# Reading an antibody interface with a YgiT-type zinc finger

The starting design is an antibody Fv modelled against the strands and adjoining loops of a YgiT-type zinc finger from Methanomicrobiales. Structures and binding effects come from a computer model's assessment of the interface, not from measurement.

Target sequence: MKCIQCNEGVTVDSSTIVAFEKNGAAFLFRHVPAMICPVCGEEYLSEEIQDRISEIKNRCLEPGLSVQVYDFRS

Starting design: VH: EVQLVQSGPELKKPGASVKVSCKASGYVSDKDLINWVRQAPGQGLEWMGWIYRKNAVITYADDFKGRFVFSLDTSVSTAYLQISSLKAEDTAVYYCERIRYGSNWGQGTLVTVSS VL: DIQVTQSPSSLSASVGDRVTITCITSTDGPVDVNWYQQKPGKVPKLLISGTSLLMPGVPSRFSGSGSGTDFTLTISSLQPEDVATYYCLQDGSVTSTFGQGTKVEIK

The predicted pose of the binder on its target:
Amino acid sequence: MKCIQCNEGVTVDSSTIVAFEKNGAAFLFRHVPAMICPVCGEEYLSEEIQDRISEIKNRCLEPGLSVQVYDFRS
Amino acid sequence: EVQLVQSGPELKKPGASVKVSCKASGYVSDKDLINWVRQAPGQGLEWMGWIYRKNAVITYADDFKGRFVFSLDTSVSTAYLQISSLKAEDTAVYYCERIRYGSNWGQGTLVTVSS
Amino acid sequence: DIQVTQSPSSLSASVGDRVTITCITSTDGPVDVNWYQQKPGKVPKLLISGTSLLMPGVPSRFSGSGSGTDFTLTISSLQPEDVATYYCLQDGSVTSTFGQGTKVEIK
Repeated sequence: MKCIQCNEGVTVDSSTIVAFEKNGAAFLFRHVPAMICPVCGEEYLSEEIQDRISEIKNRCLEPGLSVQVYDFRS
Repeated sequence: EVQLVQSGPELKKPGASVKVSCKASGYVSDKDLINWVRQAPGQGLEWMGWIYRKNAVITYADDFKGRFVFSLDTSVSTAYLQISSLKAEDTAVYYCERIRYGSNWGQGTLVTVSS
Repeated sequence: DIQVTQSPSSLSASVGDRVTITCITSTDGPVDVNWYQQKPGKVPKLLISGTSLLMPGVPSRFSGSGSGTDFTLTISSLQPEDVATYYCLQDGSVTSTFGQGTKVEIK
């Protein structure tokens, strides 16, 4: 799609990293599907991917959990 | 454009420690993934692990758990590799690689461990 | 950690030849392979990310493909400036692993 941030680039299908913090612990979603503008670097996540991120965040509720990295390709 | 400038070559004795720096010139995204890669003389590339710039989450390859420590100083956009208890087999060029959409490499830091 | 095997270990080809390098991974999980080029005396350079995404500035004669455990880098028409060692990097869930490298020369 045409990049709505810069109005110059056409996005490419790629992946990105989404980080968040919960209860003092740092978490990382790797290989998150995203369209990325090669001109300005803006990242666009679909509504489906955003909903899936929210669902997984809600399930990461256990205190003291040592797993900090989730791979979206799985 | 991001450029990575690494600290200069090091000559060390076995048992010493070394700290290699990797400074990003110009601003980089806090979404950068910083890989560390080793290349012994005449050998191939070895992936050592990564550190995520925003929150310092670290992963080490199995062979690099222990004596190898990654860290960040975000105030100067610098990543560090510290190697303790140096051994002769640690002699190599150590690279940092910044990954976000594309990839940028530091120039490499030669660490020589010799009696 | 995952084992990654490149084939061949070295090759010699003429300018204009089609060159194919393969990368076999020890798992068929949800993985991608990145391809790197290292010219003699130079730092490595990323050519292809996510198995098939050509990086900006990389000539279109380079392409990547594959799935499961079998991945391929192809140079459609070898040029003198393509003399280098090529590495695949298996981009796993948490960790990554380089293949041993493939040295490409002009005969």

Numbering is sequential along each chain, rather than by an antibody scheme.

The heavy chain supplies most of the hydrophobic contact. Its L33, W50, Y52, N55 and V57 cover target I17, A26, L28, R30 and V69, while its Y101 rests against target V12, I36 and P38. Heavy-chain K31 and R100 form salt bridges with target E43.

The light chain's contacts are more polar. Its D32 pairs with target R73, and its D91 pairs with target R30 and hydrogen-bonds to H31. Light-chain P30, D91 and G92 make backbone hydrogen bonds with target R73, and light-chain S93 hydrogen-bonds to target D71.

Each candidate is compared with the reference, meaning the best design so far.

## Light-chain D32E/G92V

Light-chain D32E/G92V is predicted to weaken binding, so the starting design remains the reference. Both original residues, in CDR-L1 and CDR-L3, engage target R73. Glutamate keeps the charge but lengthens the reach, while valine restricts a backbone that glycine leaves flexible. Either could disturb the fit, though the model cannot place this candidate reliably.

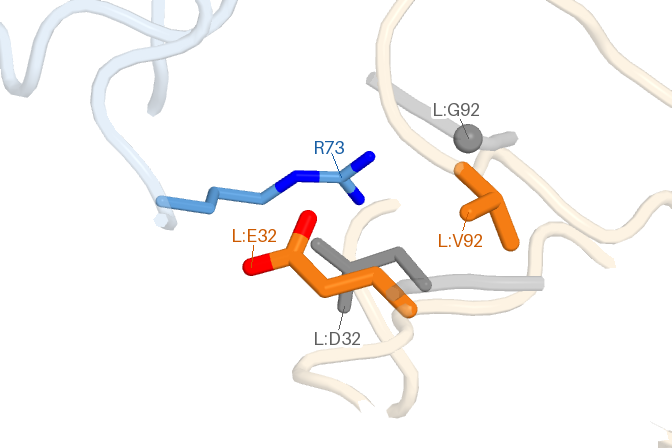
Light-chain D32E/G92V beside target R73, with old side chains in gray, new ones in orange and target residues in blue. Here and below, any dashes link polar atoms that lie close in one sampled model; the discussion ignores those that don't recur across predictions.

## Heavy-chain Y52F and light-chain S93Q

Heavy-chain Y52F with light-chain S93Q scores about level with the reference and is not kept. In CDR-H2, phenylalanine still covers target I17 and L28, suggesting that this contact does not need tyrosine's hydroxyl. Glutamine stays against target D71 but trades that hydrogen bond for a backbone one with R30. Gains and losses elsewhere may offset each other.

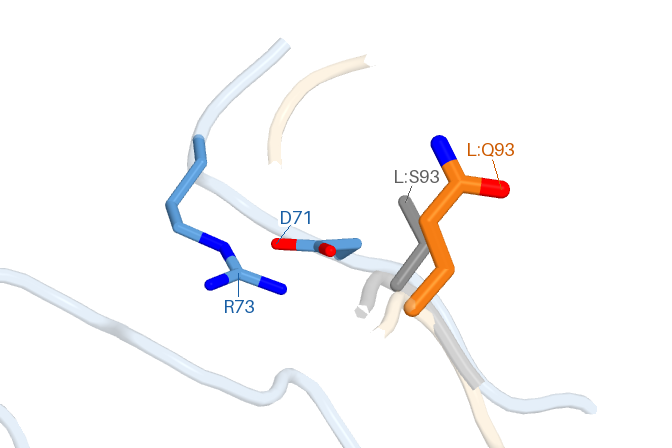
Light-chain S93Q with target D71 and R73.

## Heavy-chain W50V/Y52M

The calculation strongly disfavors heavy-chain W50V/Y52M. In the reference, these CDR-H2 rings spread across target I17, L28, R30 and V69. No dependable pose emerges for the candidate, but a small valine and a flexible methionine plausibly cannot replace such broad surfaces.

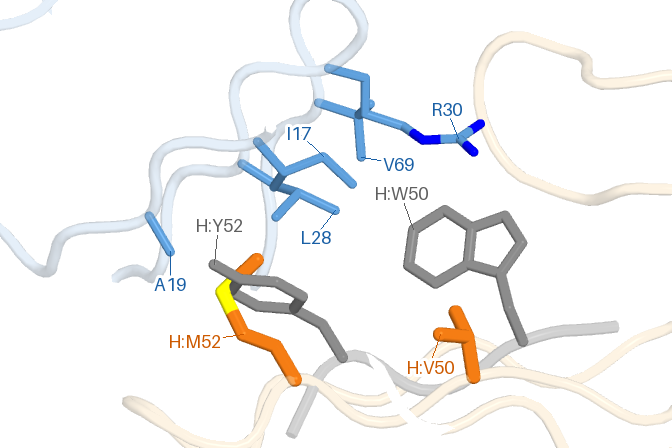
Heavy-chain W50V/Y52M with target I17, A19, L28, R30 and V69.

## Light-chain L53I/D91W

Light-chain L53I/D91W scores below the reference. Tryptophan lies against target R30 and makes a backbone hydrogen bond there, but gives up aspartate's salt bridge and its bonds to H31 and R73. The pose shifts, separating heavy-chain K31 from target E43. Light-chain position 53, in CDR-L2, has little contact before or after, making the lost aspartate the likelier cause.

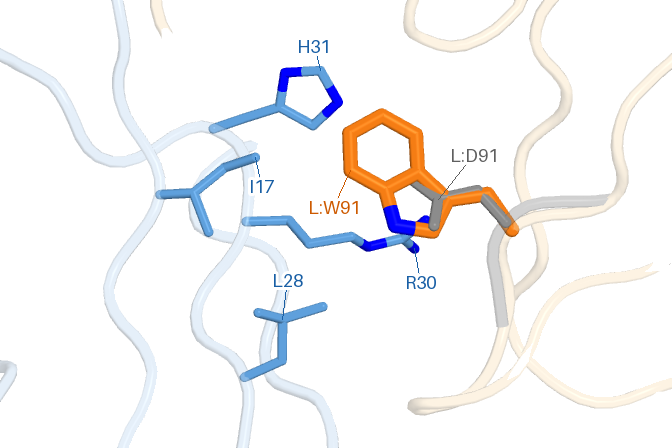
Light-chain D91W near target I17, L28, R30 and H31, with the old binder laid onto the new pose.

## Heavy-chain Y52D and light-chain L53S

With heavy-chain Y52D and light-chain L53S, the Fv is much less likely to bind, by the model. The original leucine only grazes target D13 and S14, whereas the tyrosine covers I17 and L28. A charge beside those hydrophobic residues is probably costly, although the candidate's placement is too uncertain to show new contacts.

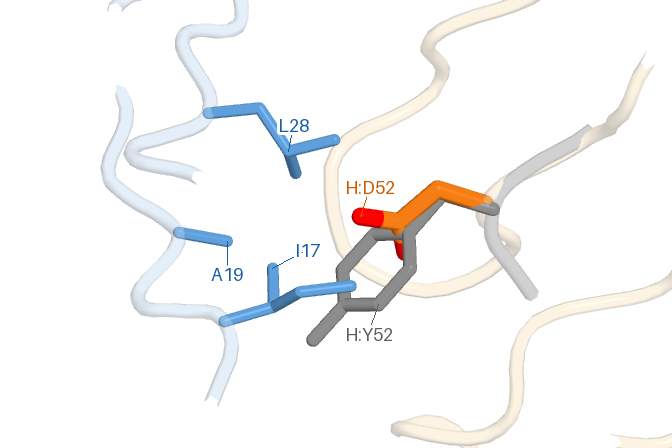
Heavy-chain Y52D near target I17, A19 and L28, with the variant laid onto the earlier design's pose.

## Heavy-chain K31R/N55F

Heavy-chain K31R/N55F is predicted to strengthen binding and becomes the reference. Arginine preserves the CDR-H1 salt bridge to target E43. In CDR-H2, where asparagine meets only target A26, phenylalanine extends across A19, F20, E21 and A26. Elsewhere, light-chain G92 and V94 gain backbone hydrogen bonds to target R30, while heavy-chain W50 leaves target V69. Wider coverage of the strands is a reasonable explanation, but this candidate does not separate the two changes.

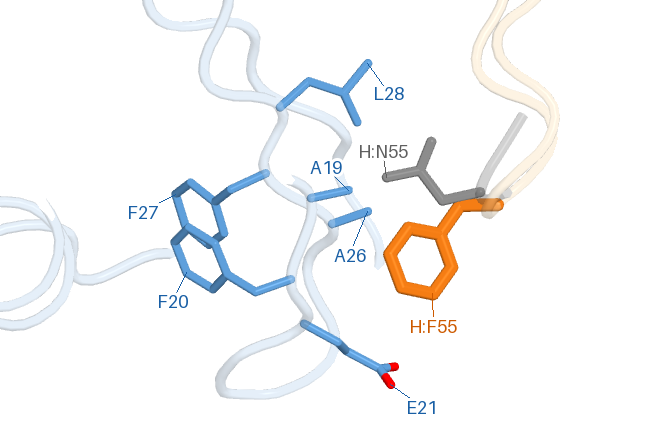
Heavy-chain N55F with target A19, F20, E21 and A26.

## Light-chain S93P/V94T

The calculation favors light-chain S93P/V94T, and both changes are carried forward. Proline loses serine's hydrogen bond to target D71 but still rests against it and retains the backbone bond to R30. Threonine keeps valine's contact with target V69 while losing its backbone bond to R30. These contacts do not explain the gain; proline may stiffen CDR-L3 in a suitable shape.

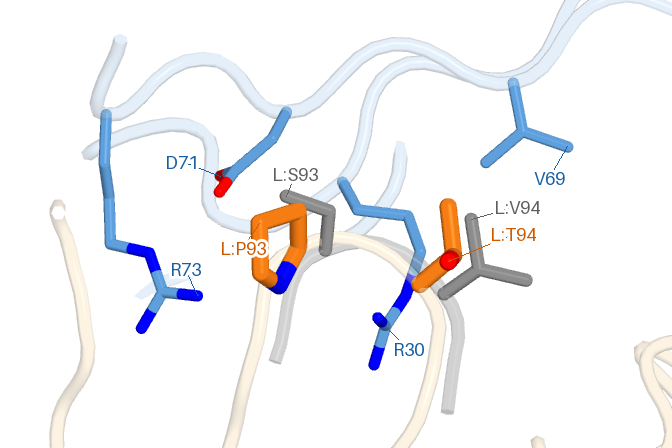
Light-chain S93P/V94T with target R30, V69, D71 and R73.

## Heavy-chain R53V/Y101F

Heavy-chain R53V/Y101F scores above the reference and replaces it. Position 53, in CDR-H2, makes no persistent target contact with either side chain. In CDR-H3, phenylalanine meets the same target V12, I36 and P38 as tyrosine. Dropping the hydroxyl may suit that nonpolar patch, though an indirect effect of the valine is also possible.

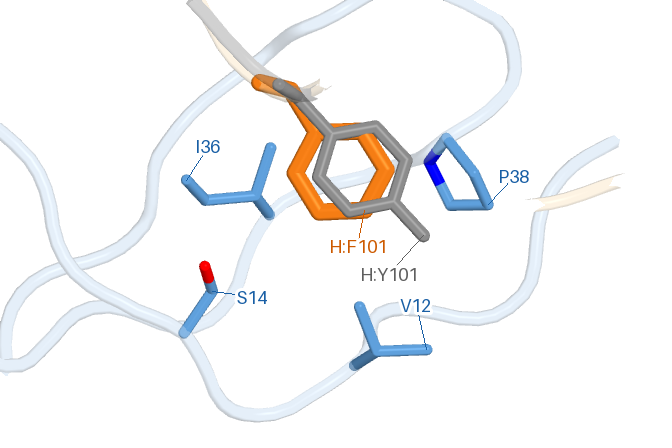
Heavy-chain Y101F with target V12, S14, I36 and P38.

## Heavy-chain L33E/F101L

Heavy-chain L33E/F101L is predicted to destabilize the complex and is set aside. The new leucine reaches target I36 and P38 but loses V12. In CDR-H1, glutamate makes fuller contact with target I17 than the original residue, yet this brings a charge against a hydrophobic side chain. Either could contribute, since more contact need not mean more suitable chemistry.

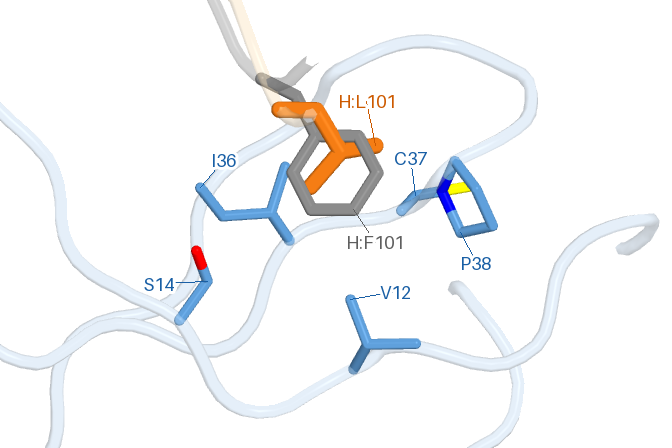
Heavy-chain F101L with target V12, S14, I36, C37 and P38.

## Heavy-chain F55I and light-chain L53I

Heavy-chain F55I with light-chain L53I scores far below the reference. The heavy-chain isoleucine keeps target A19 and E21 and adds L28, but loses F20 and A26. The light-chain contact moves from target V12 to S14. Isoleucine branches close to the backbone and may follow these surfaces less well than either original residue.

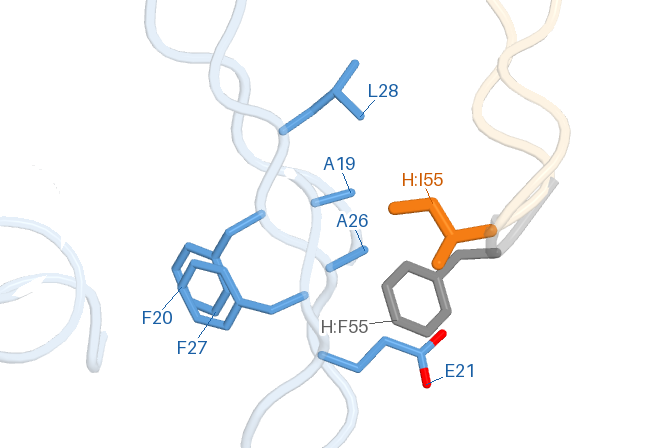
Heavy-chain F55I with target A19, F20, E21, A26 and L28.

## Light-chain D91M/T94I

Light-chain D91M/T94I is predicted to weaken binding sharply. Methionine merely brushes target H31 and R73, without aspartate's hydrogen bonds or its salt bridge to R30. Isoleucine exchanges contact with target V69 for a backbone bond to R30, while light-chain G92 loses its own bond there. Together with the earlier tryptophan, this suggests that the site prefers a carboxylate at light-chain position 91.

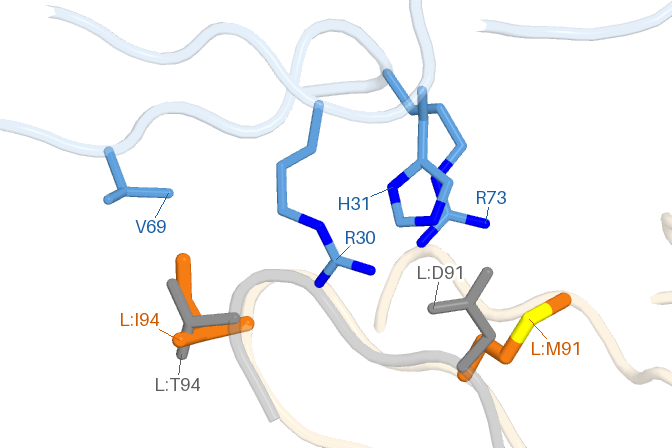
Light-chain D91M/T94I with target R30, H31, V69 and R73.

## Heavy-chain R31F/Y52I

Heavy-chain R31F/Y52I is heavily disfavored by the calculation. Phenylalanine finds target I17 and A19 but forfeits the salt bridge to E43. Isoleucine retains target I17 and L28 while losing tyrosine's contact with A19. The new hydrophobic contacts apparently cannot make up for removing both a charge pair and the ring at position 52.

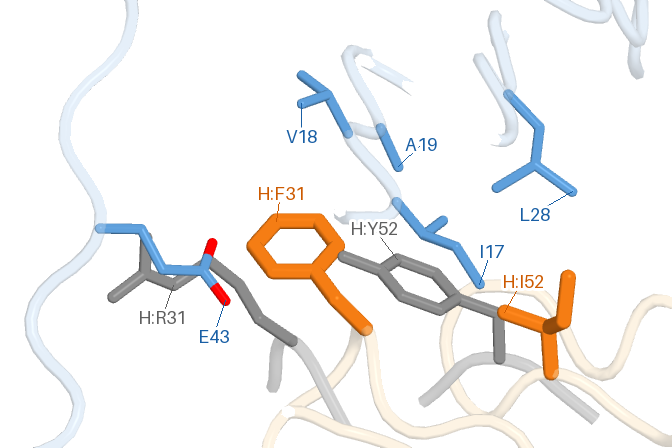
Heavy-chain R31F/Y52I with target I17, V18, A19, L28 and E43.

## Light-chain P30M/G92N

By the model, light-chain P30M/G92N is far less likely to bind. Both positions lose their backbone hydrogen bonds to target R73, although methionine still touches S74 and asparagine still bonds to R30. Proline and glycine have unusual backbone preferences, so replacing them may reshape the loops that hold target R73.

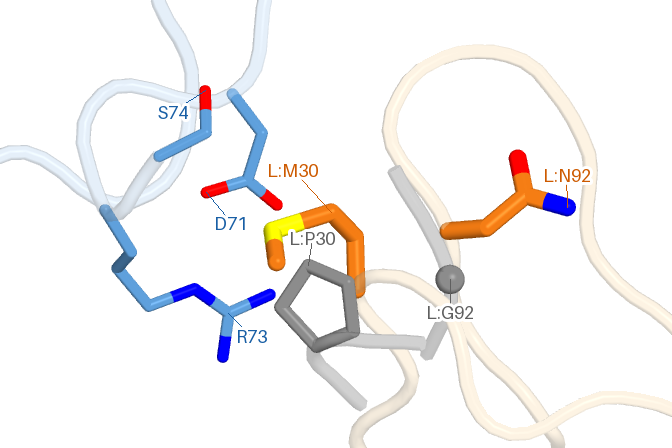
Light-chain P30M/G92N with target D71, R73 and S74.

## Heavy-chain F55N/F101Y

Heavy-chain F55N/F101Y restores two starting residues and scores far below the reference. Asparagine only skims the strands around target A19 and A26, and tyrosine keeps V12 and P38 but loses I36. Because heavy-chain R31 and V53 remain, this comparison supports the phenylalanines as a pair, without showing how much each contributes.

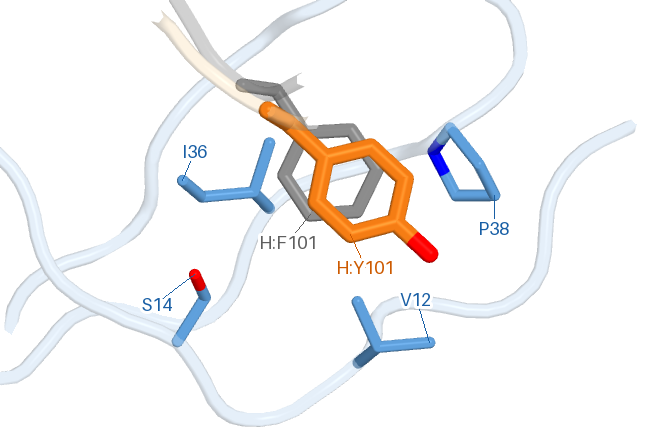
Heavy-chain F101Y with target V12, S14, I36 and P38.

## Heavy-chain F55Y/F101L

The calculation disfavors heavy-chain F55Y/F101L. Tyrosine preserves the ring's contacts and adds a hydrogen bond to the backbone of target E21, while leucine this time reaches V12, I36 and P38. The contacts offer no clear cause. Leucine may fill its patch less completely, or the hydroxyl may pay a price for leaving water.

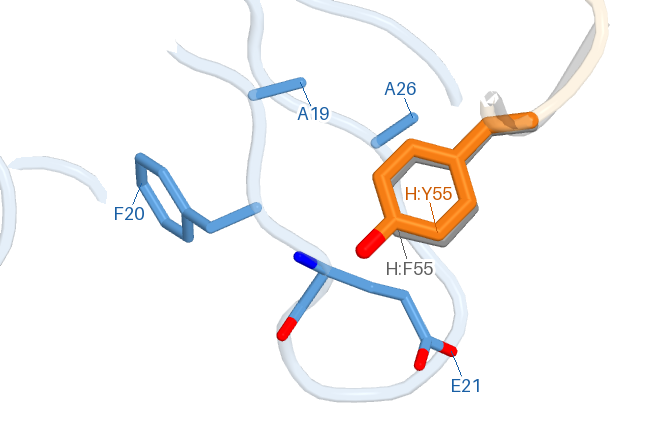
Heavy-chain F55Y with target A19, F20, E21 and A26.

## Heavy-chain F101E and light-chain G92S

Heavy-chain F101E with light-chain G92S is predicted to destabilize the complex greatly. Glutamate holds only target I36 and brings a charge to a nonpolar patch. Serine loses glycine's backbone hydrogen bonds to target R30 and R73. Both parts of the interface are disturbed, and either could account for the decline.

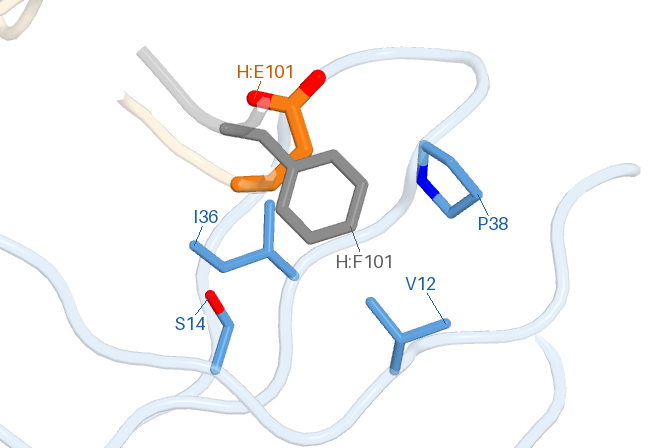
Heavy-chain F101E with target V12, S14, I36 and P38.

## Heavy-chain K31R/R53V/N55F/Y101F and light-chain S93P/V94T

The best design carries heavy-chain K31R/R53V/N55F/Y101F and light-chain S93P/V94T. It scores far above the start, and the model has moderate confidence in its interface.

Final design: VH: EVQLVQSGPELKKPGASVKVSCKASGYVSDRDLINWVRQAPGQGLEWMGWIYVKFAVITYADDFKGRFVFSLDTSVSTAYLQISSLKAEDTAVYYCERIRFGSNWGQGTLVTVSS VL: DIQVTQSPSSLSASVGDRVTITCITSTDGPVDVNWYQQKPGKVPKLLISGTSLLMPGVPSRFSGSGSGTDFTLTISSLQPEDVATYYCLQDGPTTSTFGQGTKVEIK

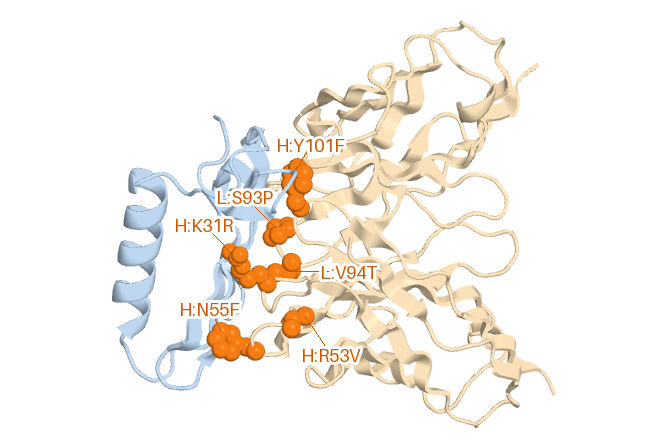
The whole final complex, with the target in pale blue, the binder in pale orange and side chains that differ from the start as orange spheres.

## What this target wants from a binder

On the heavy chain, the predictions favor aromatic coverage: F55 across target A19, F20, E21 and A26, and F101 against target V12, I36 and P38. Heavy-chain W50 and a ring at position 52 cover the surface around target I17 and L28. Positive side chains at heavy-chain positions 31 and 100 complement target E43.

On the light chain, the predictions favor aspartates at positions 32 and 91, facing target R73 and R30 respectively. Light-chain P30, G92 and P93 support backbone hydrogen bonds to those arginines, and light-chain T94 rests on target V69.

Because changes come in pairs, these single-position preferences remain inferences. The calculations argue against acidic or nonaromatic residues at the heavy-chain ring positions, against removing the salt bridges, and against replacing light-chain G92 with anything larger.